# Substitutions in a nanobody against a GYD domain-containing protein

The target was a GYD domain-containing protein from Chloroflexota.

Target sequence: MSYYLTQASYSSEAWMAQIKNPENRFEKLRPMLDGHGVEIIQAFFAFGEYDLVIIFSAPDEKTIASVLMTVAGSGAISQMKTTALMAIEEGIDALKAAGSVNYSPPTAN

Starting nanobody, numbered sequentially along the chain: QVQLQESGGGLVQAGGSLRLSCAASGSISNILQLGWYRQAPGKLRELVAAIIGNGSIYYADSVKGRFTISRDNAKNTVYLQMNSLKAEDTAVYYCNALDFDDFEFENYWGQGTQVTVSS

Structure prediction before any mutation:
């Protein structure tokens, strides 16, 4: 399982629908998310450039991309940025491995 | 608004085939996902096969190469062709549509059709 940070904004029309009928829209997506092995770890409204901050877990990048692109393509989302995350402990392991990597720049001839 | 009706379930011997159908009635706007879930007794419901809004097709690993999902837009019907059936495929199969209409998401579910695979 890998983790992803998504920052997204609603379209104007999606905002108007939510104001008219406030509810947790993520529950409507849950059967699709669950079916693809995607879990919402945390979700927040945000103030600033984006309206939503969501942390997902997913099996791989292709899976989360397919699900998010489908939702974004619906017209509910006006902008979206997704960043793959690495747990701190995994990052430390990568730092230890980098310290032992023998790198030789390509100097053909 | 949308009603889904499954058909085609039943009893079949291992190695056999069945074709499930799901007819949709009512207004359909923008289908984000159309497909089949299944639930065996004592197990969680799982996605078996789906057609995603961009036309991509998903299959669970347990059914790849054996099941084929297809859609007939003229009849407003989705099909699941199930070949080389195994005892592990025994479950209630549910048709599902995730729709996006008037900037709202809605899930529609059929009543389910039983598939039983005998050894």
């Amino acid at each position: 399982m890998s983790y992803y940070l998504t920052q997204a904004s609603y379209s104007s029309e999606a905002w108007m629908a939510q104001i008219k009928n406030p509810e947790n829209r993520f529950e409507k997506l849950r059967p699709m998310l669950d079916g693809h092995g995607v879990e919402i770890i945390q979700a927040f409204f945000a103030f600033g450039e984006y309206d939503l901050v969501i942390i997902f877990s997913a099996p791989d990048e292709k899976t989360i991309a397919s699900v998010l692109m489908t939702v974004a393509g619906s017209g509910a989302i006006s902008q979206m940025k997704t960043t793959a995350l690495m747990a701190i402990e995994e990052g430390i392991d990568a730092l230890k491995a980098a310290g032992s990597v023998n790198y030789s720049p390509p100097t053909a001839n | 608004q949308v009603q889904l009706q499954e058909s085609g379930g039943g009893l079949v011997q291992a190695g056999g085939s069945l074709r499930l159908s799901c007819a949709a009635s009512g207004s359909i706007s923008n289908i984000l996902q159309l497909g089949w879930y299944r639930q065996a007794p004592g197990k969680l419901r799982e996605l078996v096969a789906a057609i995603i809004g961009n036309g991509s097709i998903y299959y669970a690993d347990s059914v790849k190469g054996r099941f084929t999902i297809s859609r007939d837009n003229a009849k407003n019907t989705v099909y699941l062709q199930m070949n080389s059936l195994k005892a592990e495929d025994t479950a209630v199969y549910y048709c599902n549509a995730l729709d996006f209409d008037d900037f709202e998401f809605e899930n529609y579910w059929g009543q389910g059709t039983q598939v039983t695979v005998s050894s």

All structures and outcomes here were predicted by computation, and none was measured in an experiment.

## L32I and L98D

With L32I and L98D, the nanobody was predicted to bind far worse than its parent, the starting sequence. In the parent, CDR1 residue L32 rested against target S74, and CDR3 residue L98 against target M32. Aspartate probably made a poor partner for that nonpolar methionine, but no reliable complex emerged to show this.

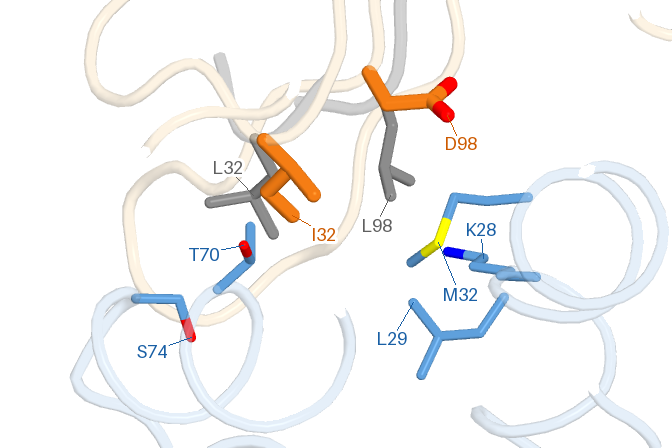
L32I and L98D near target M32, T70 and S74, with old side chains gray, new ones orange and target residues blue. Throughout, dashed lines are the polar contacts of just the one model drawn; the discussion ignores those that don't recur across predictions.

## G53L and N107V

Pairing G53L with N107V was expected to reduce affinity sharply, so the parent stayed. G53, in CDR2, had only grazed target T70, while N107, in CDR3, had hydrogen-bonded to the backbone of target K28. Valine's side chain could not make that bond, and leucine may have crowded the CDR2 turn.

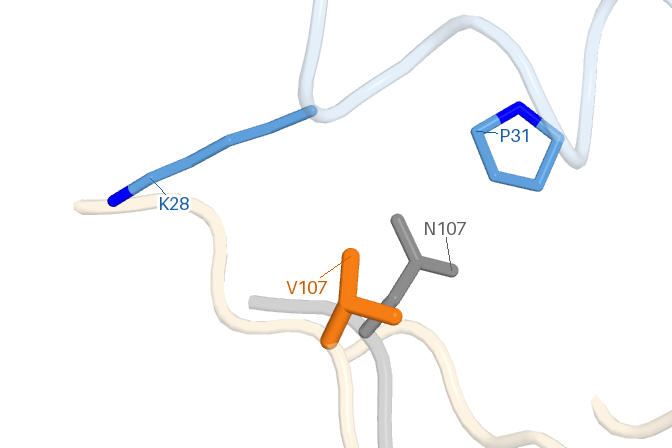
N107V beside target K28 and P31.

## F100W and E106D

The design carrying F100W and E106D was much less likely to bind, by the model. In the parent's CDR3, F100 lay across target S74, G75 and A76, and E106 formed a salt bridge with target K28. Aromatic character and charge were both preserved, which suggested that ring size or side-chain reach mattered.

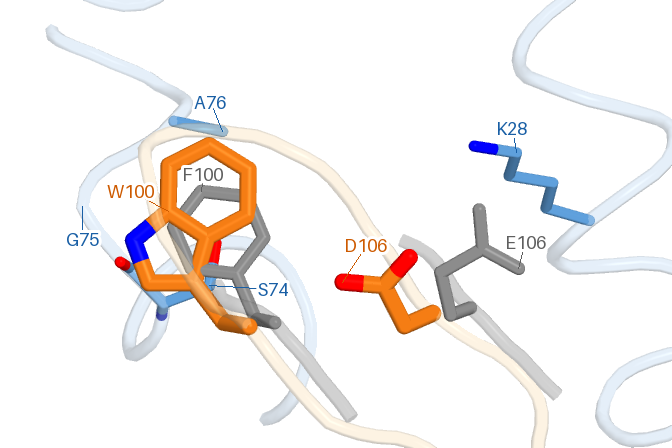
F100W and E106D with target K28, S74, G75 and A76.

## Y58N and E104V

Y58N and E104V together gave a design predicted to bind far worse. CDR2 lost the ring that had leaned on target H36. CDR3 lost a glutamate that had touched target A17 and paired with R25. Any relief from repulsion by nearby target E23 was apparently too little to compensate.

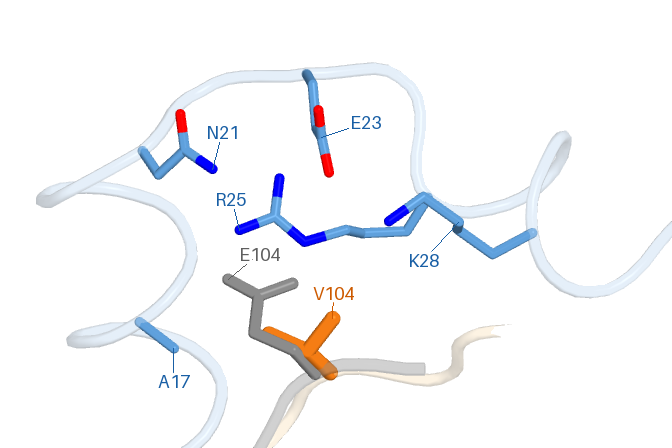
E104V, overlaid on the parent's pose, near target A17, E23 and R25.

## Y58D and F103Y

Combining Y58D with F103Y was expected to reduce affinity, and neither was kept. Binder Y58 had contacted target H36, and F103 had covered target E13 and A14. Removing the ring at 58 was again a plausible cost, although the new side chains could not be placed reliably.

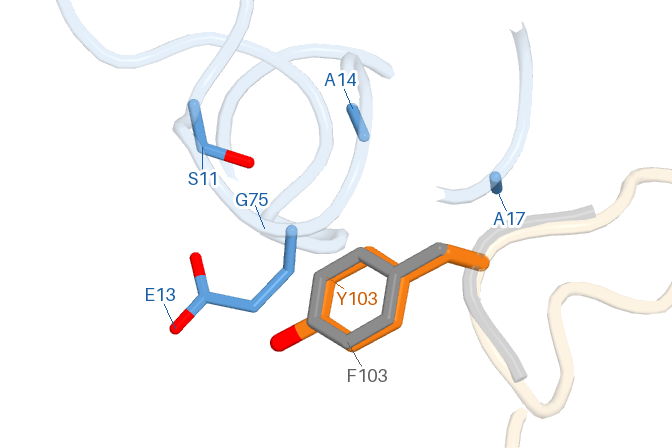
F103Y next to target E13, A14 and A17.

## Q33T, F100Y and F103H

By the model, Q33T, F100Y and F103H made the nanobody far less likely to bind. Binder Q33 had hydrogen-bonded to target H36, which the shorter threonine might not have reached. The rings facing target S74 to A76 and target E13 and A14 changed too, leaving the cause open.

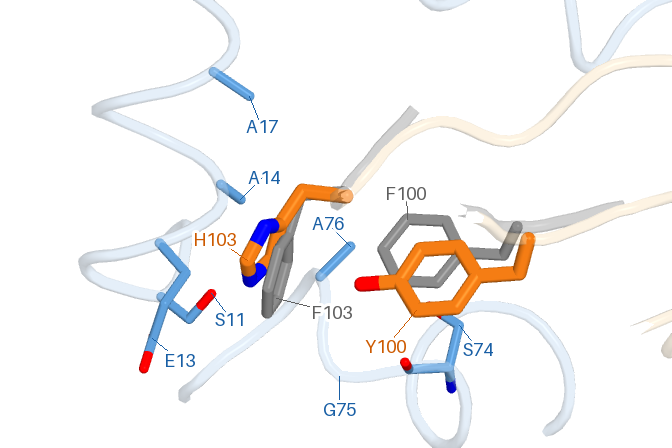
F103H and F100Y, overlaid on the parent's pose, near target E13, A14 and G75.

## F100Y, F103G and E104D

The set F100Y, F103G and E104D was expected to enhance affinity, and this design became the parent. Binder Y100 still lay over target S74 to A76 and added a hydrogen bond to E13. Binder D104 gave up packing on target A17 but settled against R25 and formed salt bridges with both R25 and K28. G103 left little contact where the ring had been, perhaps freeing the loop to adjust.

Elsewhere, binder N30 gained a hydrogen bond to the backbone of target S74, binder L32 reached target V71, and binder D102 came near the like-charged target E13. No substitution could be credited alone, but Y100 now looked a less likely cause of the preceding design's loss.

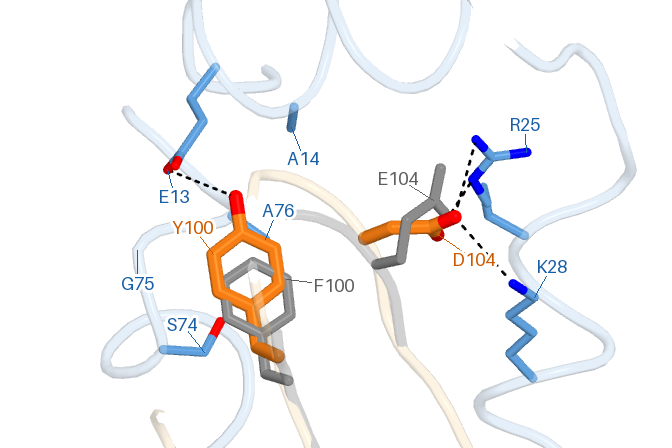
F100Y and E104D with target E13, R25, K28 and G75.

## I52N, G103H and N107V

Against this new parent, the design with I52N, G103H and N107V was predicted to bind much worse. Polar asparagine replaced the isoleucine resting on target T70, and histidine restored bulk near target E13 and A14. Valine again removed the amide that bonded to the backbone of target K28. Any of these could have contributed.

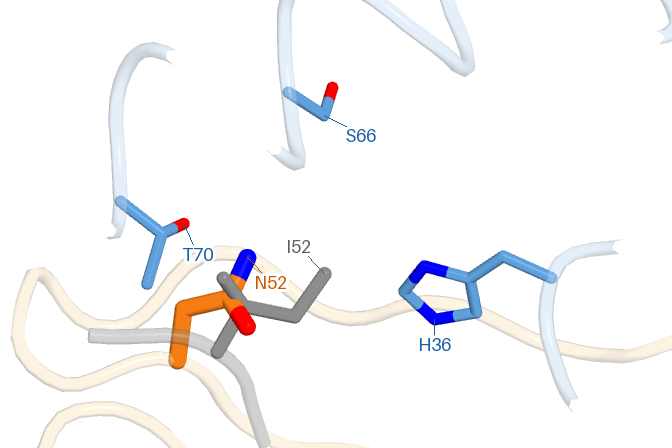
I52N near target H36, S66 and T70.

## Y100W, G103F and E106D

A large reduction in affinity was expected from Y100W, G103F and E106D. Tryptophan lacked the hydroxyl that had reached target E13, and aspartate shortened the acid paired with target K28. W100 and D106 had fared badly together before, so restoring phenylalanine near target A14 was not necessarily to blame.

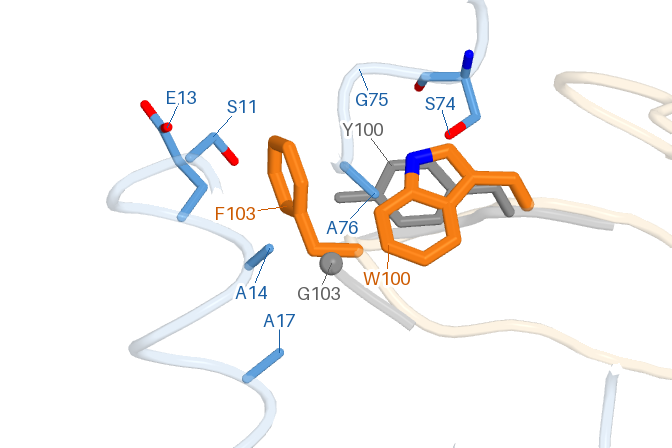
Y100W and G103F beside target E13, A14, S74 and G75.

## L98I, D102N and N107T

Introducing L98I, D102N and N107T left the nanobody much less likely to bind, by the model. Neutralizing binder D102 should have eased repulsion from target E13. However, isoleucine and threonine both branch close to the backbone, and may have disturbed the contacts of position 98 with target M32 and position 107 with target K28.

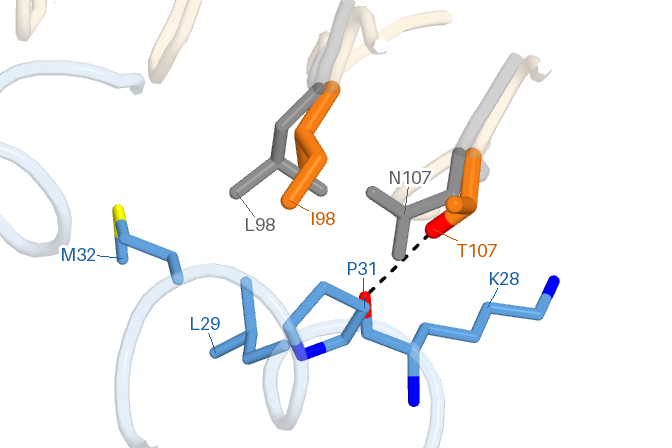
L98I and N107T with target K28, P31 and M32.

## L32I, I52L and F105W

The design bearing L32I, I52L and F105W was predicted to bind better and took over as the parent. Binder W105 retained phenylalanine's contacts with target K28, L29 and A76, including its backbone hydrogen bond to K28, and extended to R25 and V71. Binder I32 added target M32 to its neighbors, whereas L52 only brushed the surface around target T70. The larger ring plausibly filled this partly nonpolar site more completely, though its effect was not isolated.

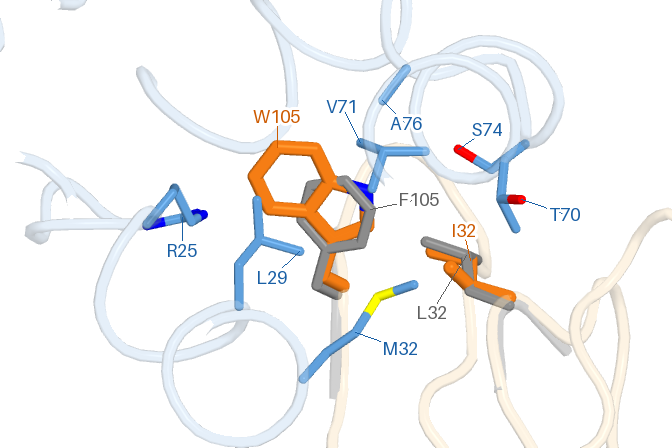
F105W and L32I among target R25, L29, M32, V71 and S74.

## N30D, L98R and G103S

Together, N30D, L98R and G103S were expected to reduce affinity greatly. Binder N30 had hydrogen-bonded to the backbone of target S74, and aspartate lacked its donor group. Arginine put a charge where leucine had met target M32, probably an unfavorable exchange. Serine replaced a glycine that had made little contact but may have allowed a useful loop shape.

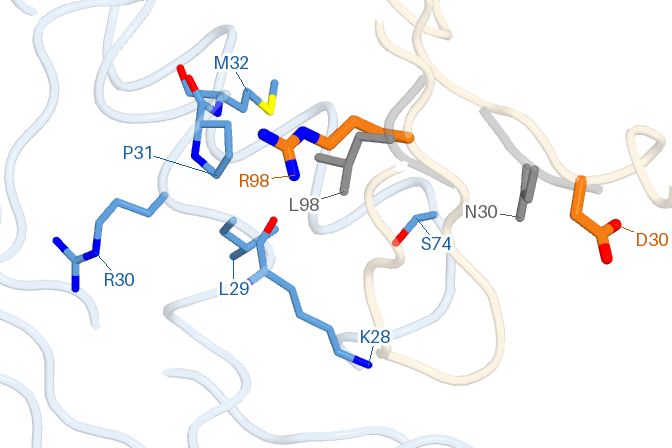
L98R and N30D, overlaid on the parent's pose, near target P31, M32 and S74.

## Y100V and D102Y

With Y100V and D102Y, the nanobody was predicted to bind worse. Binder V100 touched only target S74, losing tyrosine's packing against G75 and A76 and its hydrogen bonds to E13 and the G75 backbone. Binder Y102 removed a like charge near target E13 but scarcely met the surface. Binder N30 also lost its bond to target S74, and binder I32 its contact with target M32, suggesting that the disturbance spread into CDR1.

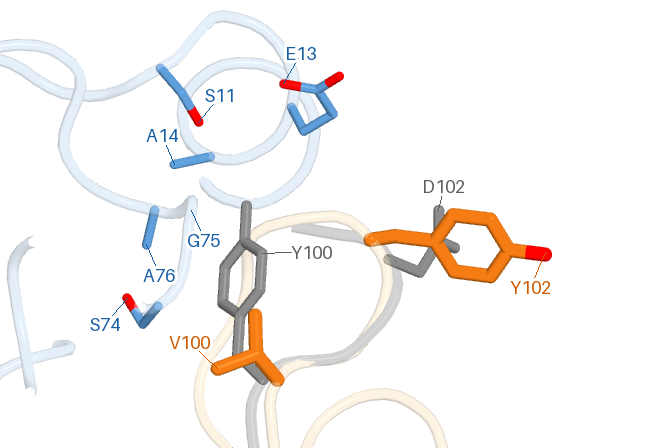
Y100V and D102Y with target E13, S74, G75 and A76.

## I28L and I32M

I28L and I32M made a design that was more likely to bind, by the model, and both were carried forward. Binder position 28 had no consistent target contact before or after. The binder's new methionine stayed against target T70, V71 and S74 but no longer packed against target M32. Meanwhile, binder W105 gained a hydrogen bond to target S74. The benefit may have been indirect, since contacts at the substituted positions did not explain it.

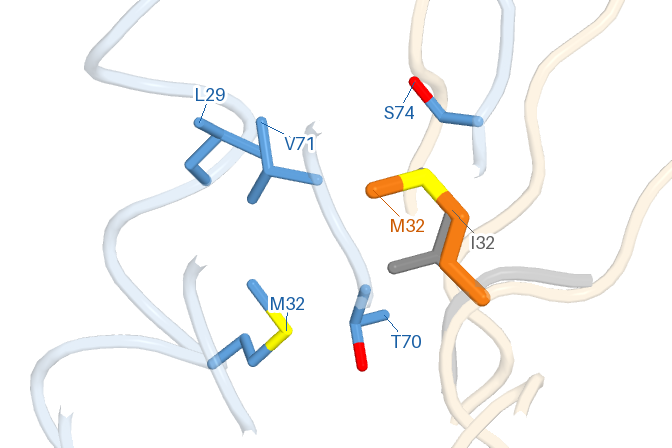
Binder I32M near target M32, T70, V71 and S74.

## Q33V, L52K and W105N

Far worse binding was predicted for Q33V, L52K and W105N. Valine could not keep glutamine's hydrogen bond to target H36, and lysine brought a charge to where leucine had met target H36 and S66. Asparagine was probably too small and polar to replace tryptophan against target L29, V71 and A76.

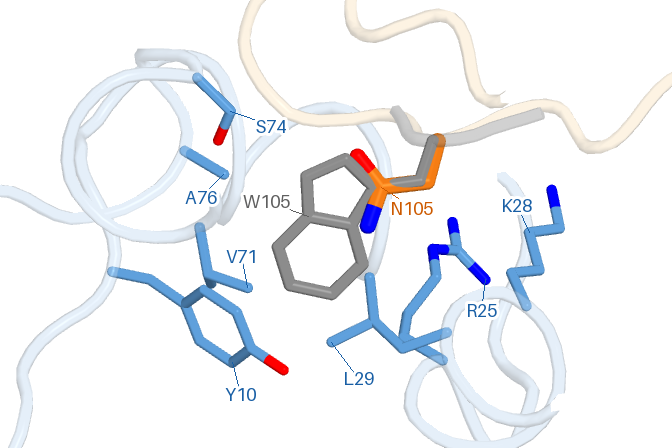
W105N, overlaid on the parent's pose, among target R25, L29, V71 and A76.

## L98K, D104E and W105F

The combination of L98K, D104E and W105F was expected to reduce affinity steeply. E104 lengthened the acid facing target R25 and K28, and F105 removed the ring nitrogen available to bond with target S74. Both had been accommodated in the starting design, so lysine beside target M32 was a natural, if unproven, suspect.

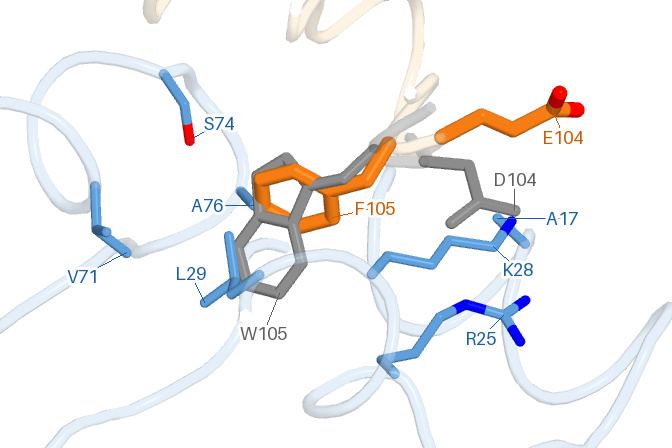
W105F and D104E beside target R25, K28, V71 and S74.

## L98Y, E106K and N107H

By the model, a design with L98Y, E106K and N107H was far less likely to bind. Reversing the charge at binder position 106 probably turned attraction to target K28 into repulsion. The other substitutions put bulkier residues against target M32 and at the hydrogen bond to the K28 backbone.

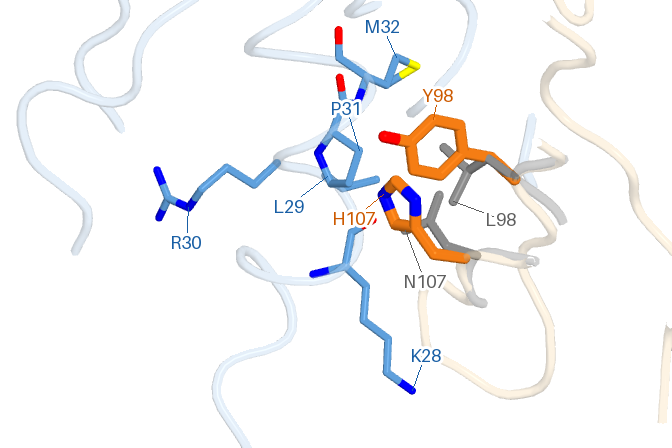
L98Y and N107H near target K28, P31 and M32.

## L52Y, D104R and W105L

The design with L52Y, D104R and W105L was predicted to bind much worse, and the parent was retained. Arginine replaced the acid paired with target R25 and K28, presumably setting positive charges against each other. Leucine offered less surface than tryptophan to target L29 and V71, while tyrosine added bulk near target H36 and S66. As with the other large losses, there was no dependable complex in which to check these explanations.

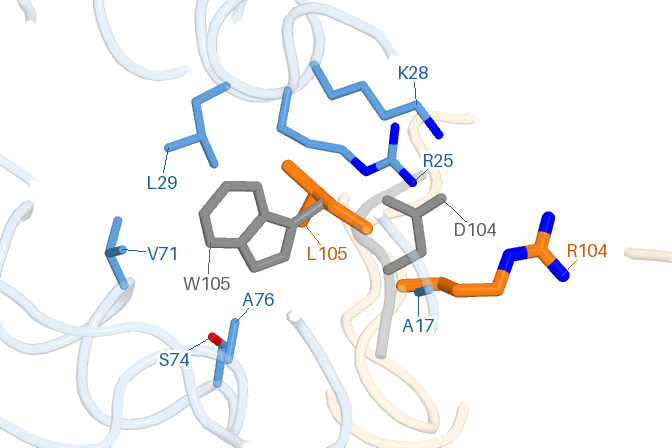
W105L and D104R, overlaid on the parent's pose, with target R25, K28, L29 and V71.

## I28L, L32M, I52L, F100Y, F103G, E104D and F105W

The best design overall carried these substitutions and was predicted to bind far better than the starting nanobody, with moderate confidence in its modelled interface.

Its sequence: QVQLQESGGGLVQAGGSLRLSCAASGSLSNIMQLGWYRQAPGKLRELVAAILGNGSIYYADSVKGRFTISRDNAKNTVYLQMNSLKAEDTAVYYCNALDYDDGDWENYWGQGTQVTVSS

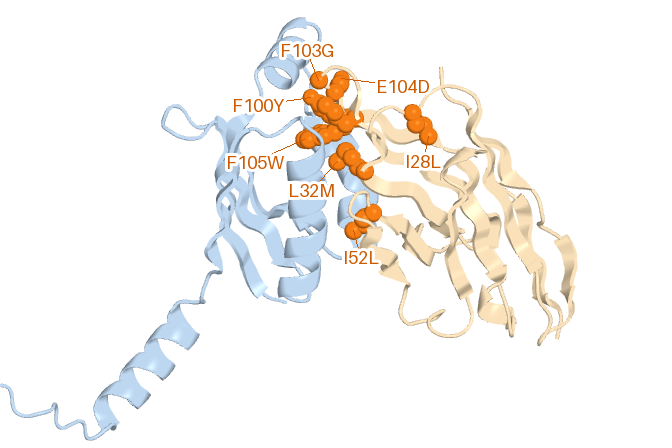
The whole complex, with the target pale blue, the binder pale orange and side chains that differ from the start as orange spheres.

The predictions favored an interface carried mainly by CDR3. They preferred tyrosine at 100, lying over target S74 to A76 and bonding to E13, and tryptophan at 105, reaching from target R25 and L29 to V71. Acids at 104 and 106 complemented target R25 and K28, with glycine accepted at 103. Leucine at 98 met target M32, and asparagine at 107 held the backbone of target K28.

Around that core, the favored design had methionine at 32 against target T70 and V71, and asparagine at 30 bonding to the backbone of target S74. Binder Q33, L52 and Y58 gathered around target H36, while framework residues Y37, L47 and W109 covered target P31, G35 and H36.

The predictions disfavored designs with a charge at 98, a positive residue at 104 or 106, tryptophan or valine at 100, no ring at 58 or 105, or a replacement for Q33 or N107. Because substitutions always came in groups, these preferences applied to the combinations tried and only suggested what each position needed alone.